# Fitting a minibinder to the edge of an acylphosphatase sheet

The edge of a beta sheet poses a mixed chemical problem. Its backbone offers hydrogen bonds in a fixed geometry, while the side chains around it can be oily, polar or charged, and a binder has to compensate for the water it displaces. On this acylphosphatase from a Flavobacteriales bacterium, the site combined such an edge with a neighboring helix.

The target sequence: MEPMHLQLTIRGKVQGVFFRKSTHEEALRLGLSGTVGNLSDGSVQVHVQGDVVQVEKLLQWCRTGPPRAVVSSFETKGLPIANFSGFTVLR

The starting minibinder, 76 residues long: QMSQKYENIDETHIVKEPDSVSEEKARAATRAAVREMYLVQRAEERGILTDKSVREDHERLKKEFPEIDIKFVIRQ

Computed backbone of the complex, before any changes:
């Protein structure tokens, strides 16, 4: 299948719980590129790009996240293919 | 009925499932949402995407996962 690029916005108790670090580790394990960062509204935003099967697996992981996270909802948006250098944690 | 067309991007918002919903059903809903977004993008690129087809897909997903609050956002 052709690659896809998704933006994921994750809401809940998701900042200050190692969500970004854990997402980075999971994305690398799945062979995905993109970014993860904290937004000023308290959410975590992920850009993930790669094979649709692996992208879905990352979303499934993000439903719960790391042990201390409490995910209340998430929003997904399909985007055009972009250029990412590996997977990066944004400040 | 809808007076605005979709703007080429299909967005999905999933509220955390109730405790009564099985993990299997919750995972299936997430998979269905990702698959729909992929297929909508392919249809759009091929010039065959219609408001009717998107509405039918959204209604099918709501019927399949009535226990999970899935919202589709229409963009301009």
């Amino acid at each position: 299948m052709e690659p896809m690029h998704l933006q994921l916005t994750i809401r809940g108790k998701v900042q200050g719980v190692f969500f970004r670090k854990s997402t980075h580790e999971e994305a690398l394990r799945l062979g995905l590129s993109g970014t993860v960062g904290n937004l000023s509204d308290g959410s975590v935003q992920v850009h993930v790009q790669g094979d649709v099967v692996q992208v879905e697996k990352l979303l499934q992981w993000c439903r719960t996240g790391p042990p201390r996270a409490v995910v209340s909802s998430f929003e997904t948006k399909g985007l055009p293919i972009a250029n990412f250098s590996g997977f990066t944690v944004l400040r | 009925q809808m007076s605005q067309k979709y703007e080429n991007i299909d967005e999905t918002h999933i509220v955390k499932e109730p405790d009564s919903v099985s993990e299997e059903k919750a995972r299936a809903a997430t998979r269905a949402a990702v698959r729909e977004m992929y297929l909508v993008q392919r249809a759009e690129e091929r010039g065959i995407l219609t408001d009717k087809s998107v509405r039918e897909d959204h209604e099918r997903l709501k019927k399949e996962f009535p226990e999970i609050d899935i919202k589709f956002v229409i963009r301009q």

All structures and outcomes here were computed rather than measured, so even plausible effects on binding remain predictions. Each candidate made substitutions in the best binder so far, called the working design.

## Candidate 1

Arg27 to Glu, Ala33 to Leu and Leu39 to Lys, all in the binder's first helix, scored above the start and gave a new working design. Glu27 kept the contacts with target Gln60 and removed a positive charge beside target Arg63. Leu33 grazed target Phe74 and Thr76, while position 39 stayed out of steady contact.

The binder's first strand also changed its pairing: His13 replaced Thr12 as the backbone partner of target Thr76. No single substitution could be credited.

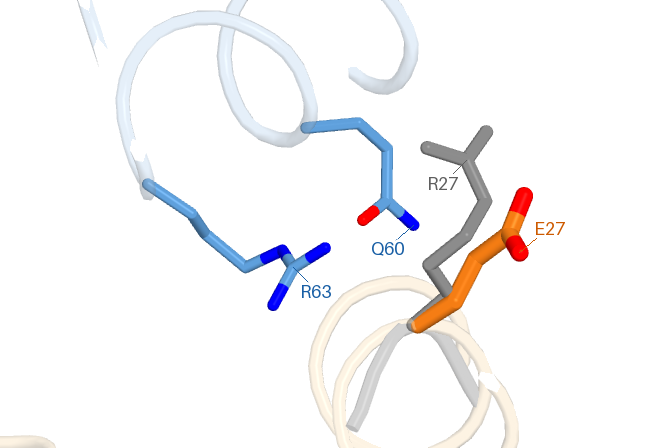
Arg27 to Glu beside target Gln60 and Arg63, with the old side chain gray, the new one orange and target residues blue. The close-ups each come from a single predicted structure, whose polar contacts are dashed; only those that persist from model to model count as bonds in the text.

## Candidate 2

His13 to Phe, in the first strand, scored above the working design and was kept. Both residues made the same backbone hydrogen bond to target Thr76, so the direct contacts did not explain the gain. Elsewhere, binder Leu33 settled against target Phe74, while contacts with target Met1 and Leu79 were lost.

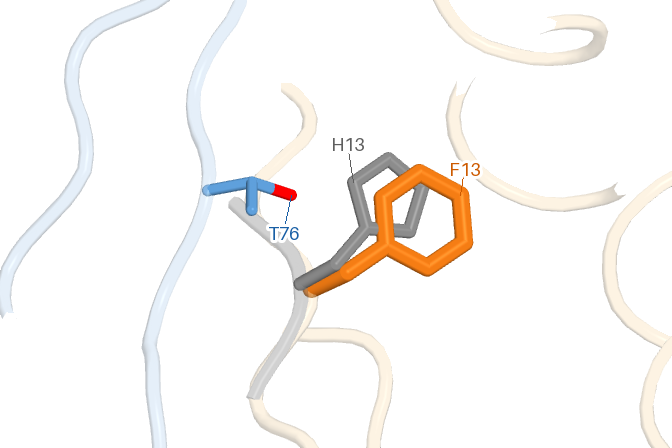
His13 to Phe beside target Thr76.

## Candidate 3

With Arg31 to Glu and Met37 to Glu in the helix, this candidate scored far below the working design and was dropped. Arg31 had formed a salt bridge with target Glu56; Glu31 put two negative charges together instead. Met37 had rested against target Leu6, Thr76 and Lys77, of which Glu37 kept only Leu6, adding a hydrogen bond to the Gly78 backbone. Both repulsion and a charge beside an oily residue may have been costly.

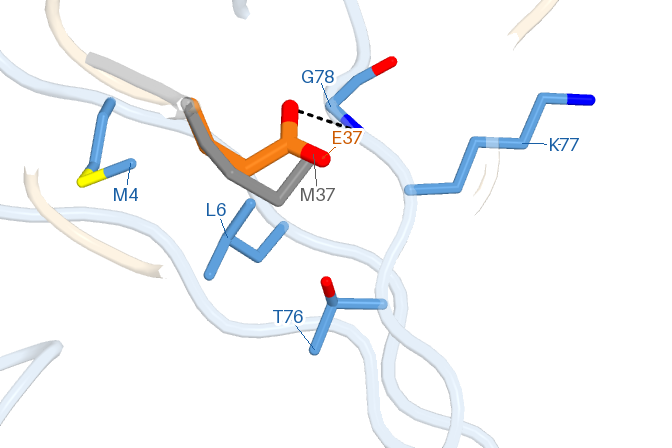
Met37 to Glu among target Met4, Leu6, Thr76, Lys77 and Gly78.

## Candidate 4

Asp10 to Glu and Glu27 to Arg together scored above the working design, and both were carried forward. On the strand, the longer Glu10 preserved a salt bridge to target Lys77 and also lay against that residue, as did binder Thr12. Arg27 brought a positive charge back near target Arg63, suggesting that this proximity was tolerable.

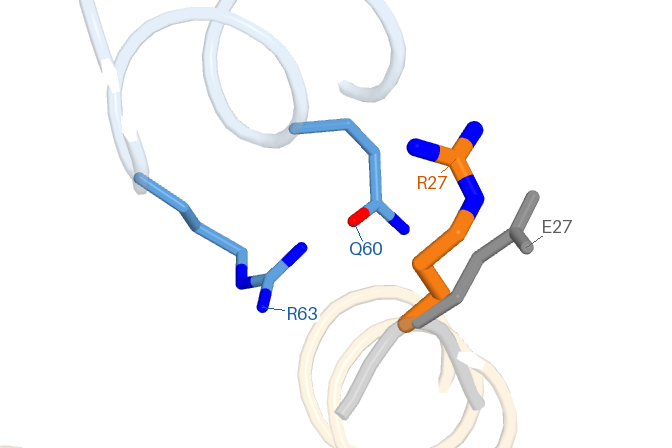
Glu27 to Arg near target Gln60 and Arg63.

## Candidate 5

Pairing Phe13 to His with Met37 to Ala scored below the working design, so neither was adopted. His13 touched target Glu75 but lacked the backbone bond to Thr76. Ala37, with only a methyl group, gave up methionine's packing against target Leu6, Thr76 and Lys77. The two effects could not be separated.

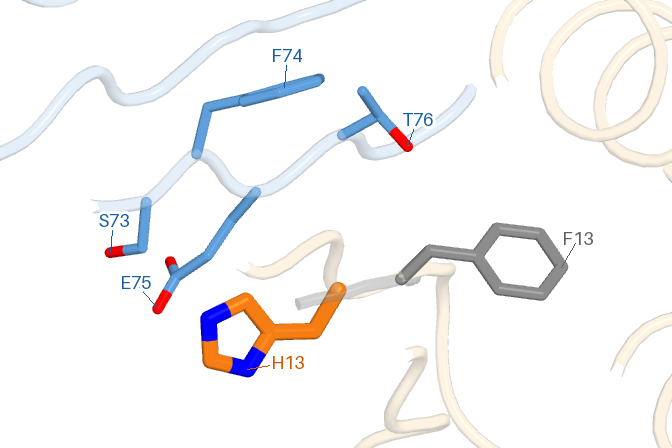
Phe13 to His along target Ser73, Phe74, Glu75 and Thr76.

## Candidate 6

Glu11 to Val and Phe13 to His scored about level with the working design, which stayed in place. Strand position 11 only skimmed the target with either side chain. Binder Thr12 lost its packing, but His13 held the backbone bond to target Thr76, so the pairing did not require phenylalanine.

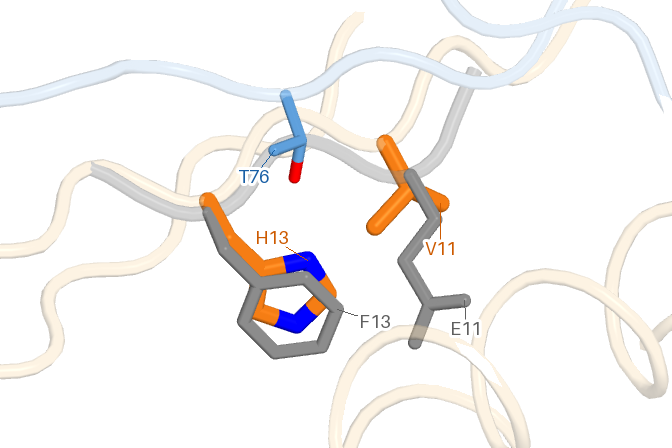
Phe13 to His and Glu11 to Val, with target Thr76.

## Candidate 7

The combination of Glu11 to Val, Phe13 to His, Glu17 to Ile and Met37 to Ala scored above the working design and replaced it. In the binder's loop, position 17 traded a salt bridge with target Arg63 for nonpolar contact with Phe74. Val11 and Ala37 made only glancing contacts, and His13 kept its backbone bond.

Along the helix, binder Thr30 gained a hydrogen bond to target Arg63, Leu33 met target Phe74, and Val34 met target Leu59. These gains may have outweighed the missing methionine. Ile17 was the only previously untried substitution, but it was never tested alone.

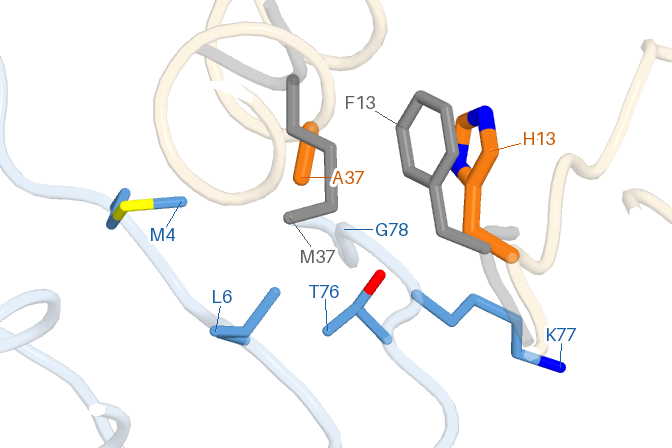
Met37 to Ala and Phe13 to His, with target Met4, Leu6, Thr76, Lys77 and Gly78.

## Candidate 8

Val11 to Tyr, Thr30 to Ile, Leu33 to His and Arg42 to His scored far below the working design and were discarded. Tyr11 remained peripheral, and His42 added a hydrogen bond to target Glu2. Ile30 reached target Phe74 but lost the hydrogen bond to Arg63, while His33 left Phe74 to bond with target Thr76. Placing polar histidine where leucine had covered an aromatic ring was one plausible cost.

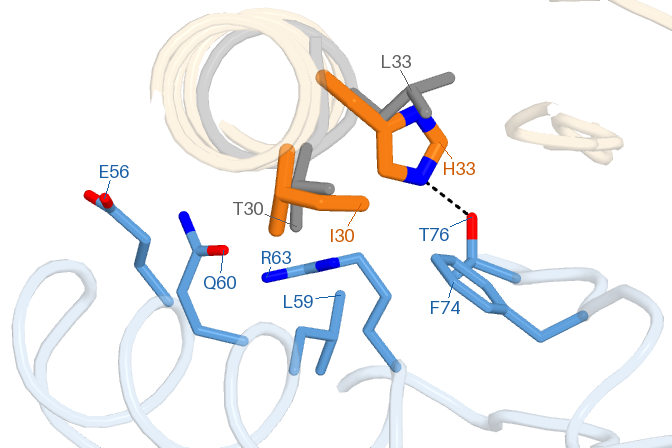
Thr30 to Ile and Leu33 to His near target Leu59, Gln60, Arg63, Phe74 and Thr76.

## Candidate 9

On its own, Thr30 to Leu scored about the same as the working design and was not kept. Like isoleucine, leucine lay against target Leu59, Gln60, Arg63 and Phe74 without threonine's hydrogen bond. Losing that bond therefore seemed unlikely to explain the previous result by itself.

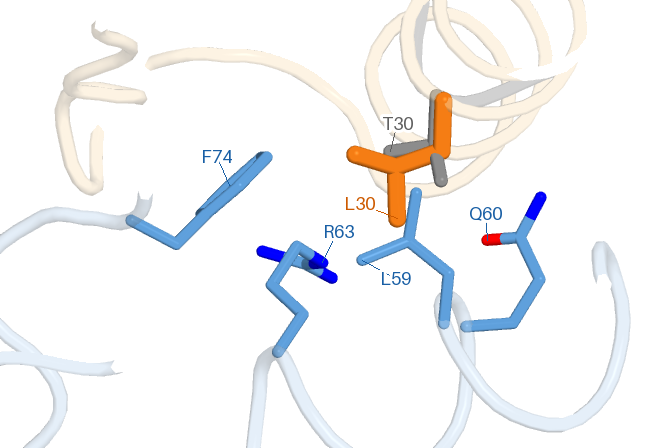
Thr30 to Leu among target Leu59, Gln60, Arg63 and Phe74.

## Candidate 10

Two enlargements, Val15 to Leu in the strand and Ala26 to Trp in the helix, scored far below the working design and were set aside. Val15 had both packed against target Phe74 and bonded to its backbone; Leu15 did neither. Trp26 now pressed against Phe74 and Arg63 on the target, and binder Thr30 lost its hold on Arg63. The large ring may have crowded out the strand, though leucine itself could have fitted poorly.

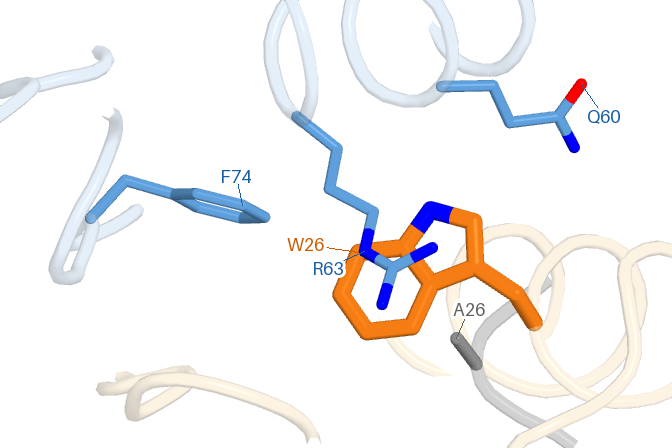
Ala26 to Trp beside target Gln60, Arg63 and Phe74.

## Candidate 11

Val15 to Trp, Arg31 to Gln, Ala37 to Thr and Tyr38 to Val scored below the working design, and none was retained. Trp15 preserved both interactions with target Phe74, and Thr37 gained contacts with target Leu6, Thr76 and Lys77. However, Gln31 reduced the salt bridge with target Glu56 to a hydrogen bond, and Val38 no longer reached target Met1 or Glu2. The missing charge pair was a reasonable suspect, since candidate 3 had also lacked it.

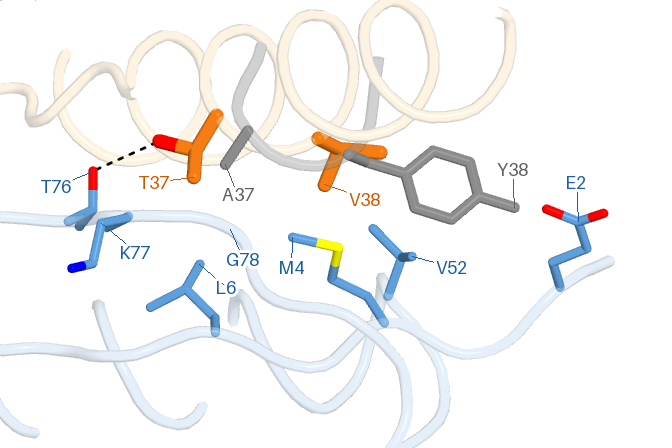
Tyr38 to Val and Ala37 to Thr near target Glu2, Met4, Leu6, Val52 and Thr76.

## Candidate 12

A candidate carrying Glu10 to Gln, Arg27 to Leu and Tyr38 to Thr scored on a par with the working design, leaving it unchanged. Gln10 hydrogen-bonded to target Lys77 in place of the salt bridge, and Leu27 maintained the contacts with target Gln60. Thr38 touched only target Met4. A new salt bridge from binder Arg35 to target Glu56 may have offset some losses.

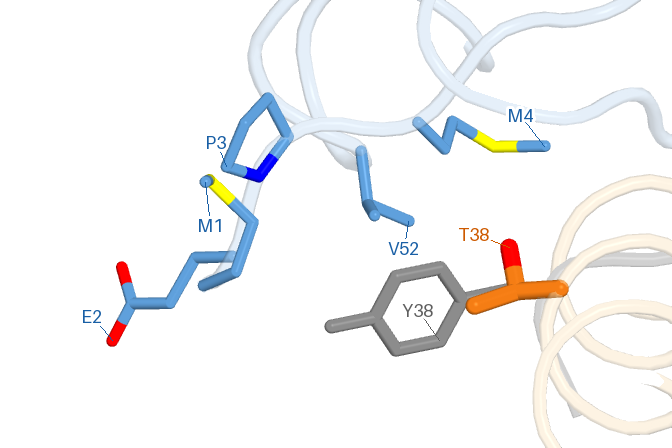
Tyr38 to Thr with target Met1, Glu2, Pro3, Met4 and Val52.

## Candidate 13

Tyr38 to Leu alone scored roughly even with the working design, so tyrosine stayed. Leucine covered target Met4 and Val52 but gave up Met1 and Glu2, including the hydrogen bond to the Glu2 backbone. Those contacts at the target's amino terminus apparently added little.

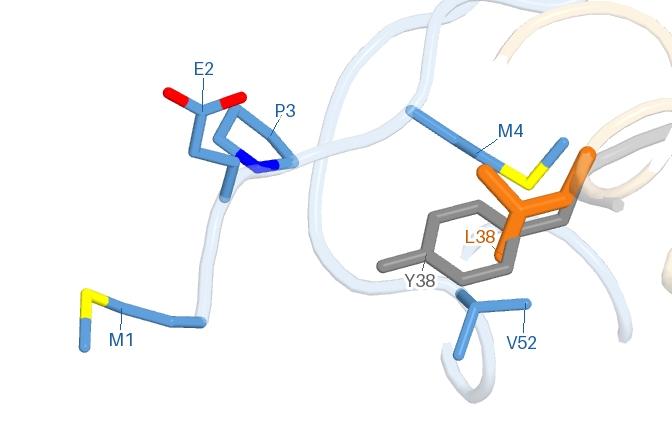
Tyr38 to Leu beside target Met1, Glu2, Pro3, Met4 and Val52.

## Candidate 14

Val34 to Trp with Phe72 to Leu scored above the working design and took its place. From the helix, Trp34 retained target Met4 and Glu56, exchanged Leu59 for Val52 and Val55, and hydrogen-bonded to the Val52 backbone. Tryptophan's broad ring and NH donor plausibly suited this largely oily patch. Binder Gln41 also gained bonds to the backbone of target Pro3 and His5, while Ile17 left target Phe74.

Position 72, on the binder's second strand, had no lasting target contact before or after, but an indirect contribution remained possible.

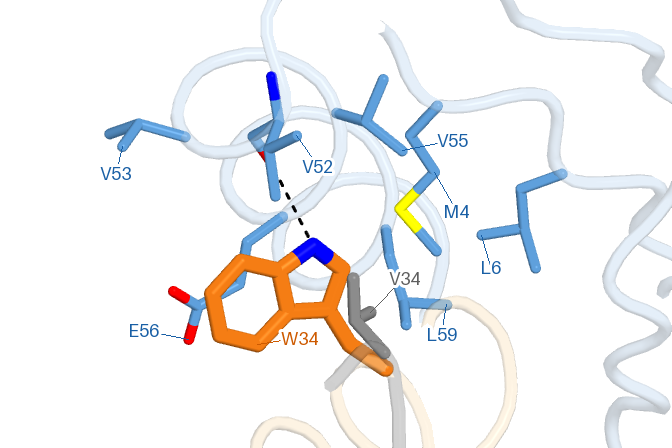
Val34 to Trp among target Met4, Val52, Val55, Glu56 and Leu59.

## Candidate 15

His13 to Phe, Trp34 to Val and Tyr38 to Leu scored about level with the working design and were not adopted. Phe13 kept the backbone bond to target Thr76, Leu38 covered target Met4 and Val52, and Val34 returned to target Leu59. The new hydrogen bonds from binder positions 34 and 41 disappeared without an evident penalty. The contacts did not explain this, which cautioned against crediting tryptophan alone for the previous gain.

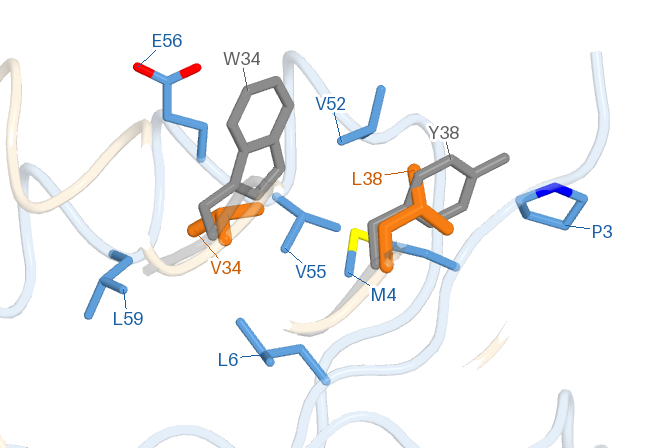
Trp34 to Val and Tyr38 to Leu near target Met4, Val52, Val55, Glu56 and Leu59.

## Candidate 16

Changing His13 to Asn and Arg27 to Asn scored much the same as the working design, which was retained. Asn13 still bonded to target Thr76, and Asn27 to target Gln60, although its packing there was lost. Both bonds involved backbone atoms, probably explaining their tolerance of different side chains.

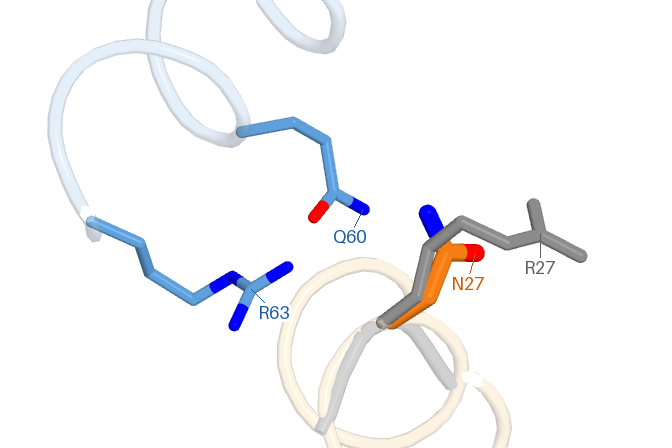
Arg27 to Asn beside target Gln60 and Arg63.

## Candidate 17

Arg27 to Glu plus Tyr38 to Leu scored neither clearly above nor below the working design and went no further. Glu27 kept the backbone bond with target Gln60 but formed no salt bridge with nearby Arg63. Leu38 again covered target Met4 and Val52, while binder Arg42 picked up bonds to the backbone of target Glu2 and Pro3.

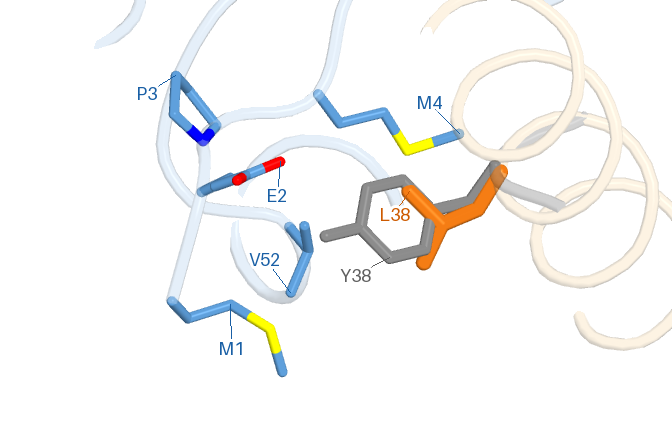
Tyr38 to Leu with target Met1, Glu2, Pro3, Met4 and Val52.

## Candidate 18

Four helix substitutions, Glu23 to Met, Trp34 to Lys, Tyr38 to Arg and Glu45 to Phe, scored far below the working design and were rejected. The complex could not be modelled reliably, so the new contacts were unknown. Previously, Glu23 had formed a salt bridge with target Arg63, Glu45 had met target Pro80 and Ile81, and both aromatic residues had covered target Met4 and Val52. Putting two positive charges over that oily patch was a plausible cause.

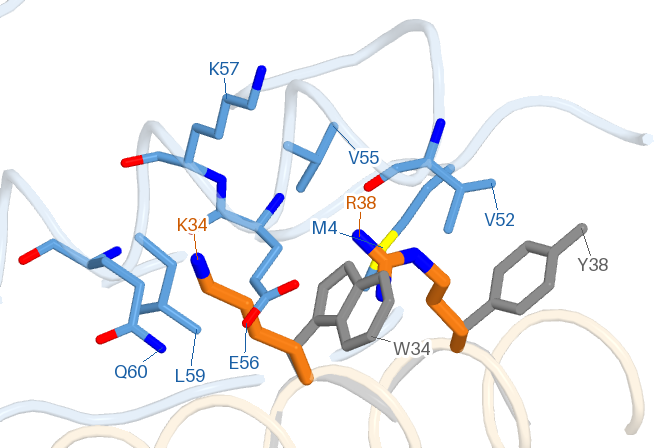
Tyr38 to Arg and Trp34 to Lys, laid onto the working design's pose near target Met4, Val52, Val55 and Glu56.

## What this target wants from a binder

Candidate 14 was the best overall, scoring far above the start with a confidently predicted interface. It carried Asp10 to Glu, Glu11 to Val, Glu17 to Ile, Ala33 to Leu, Val34 to Trp, Met37 to Ala, Leu39 to Lys and Phe72 to Leu.

Its sequence: QMSQKYENIEVTHIVKIPDSVSEEKARAATRALWREAYKVQRAEERGILTDKSVREDHERLKKEFPEIDIKLVIRQ

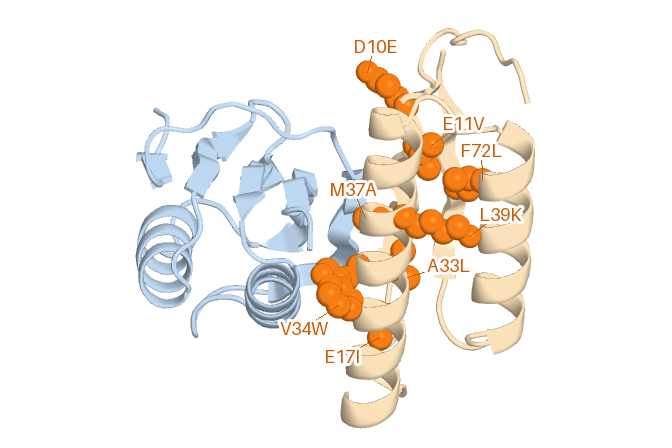
The final complex, with the target pale blue, the binder pale orange and side chains that differ from the start as orange spheres.

The predictions favored a binder strand paired with the target's sheet, with positions 13 and 15 bonding to the backbone of target Thr76 and Phe74. Position 13 accepted His, Phe or Asn, and Val15 added packing against Phe74.

On the helix, they favored hydrophobic cover for the patch around target Met4 and Val52: Trp or Val at 34, and Tyr or Leu at 38. Thr or Leu suited position 30, and position 27 was permissive. Around this core, binder Arg31, Glu23 and Glu10 paired with target Glu56, Arg63 and Lys77 respectively, while binder Gln41 and Glu45 bonded to target backbone.

The things to avoid were inferred from combined substitutions: positive charges at 34 and 38, an acid at 37, loss of the positive charge at 31, histidine at 33, and extra bulk at 26 alongside leucine at 15. Overall, the predictions favored keeping the strands paired, the oily patch covered and the surrounding charges complementary.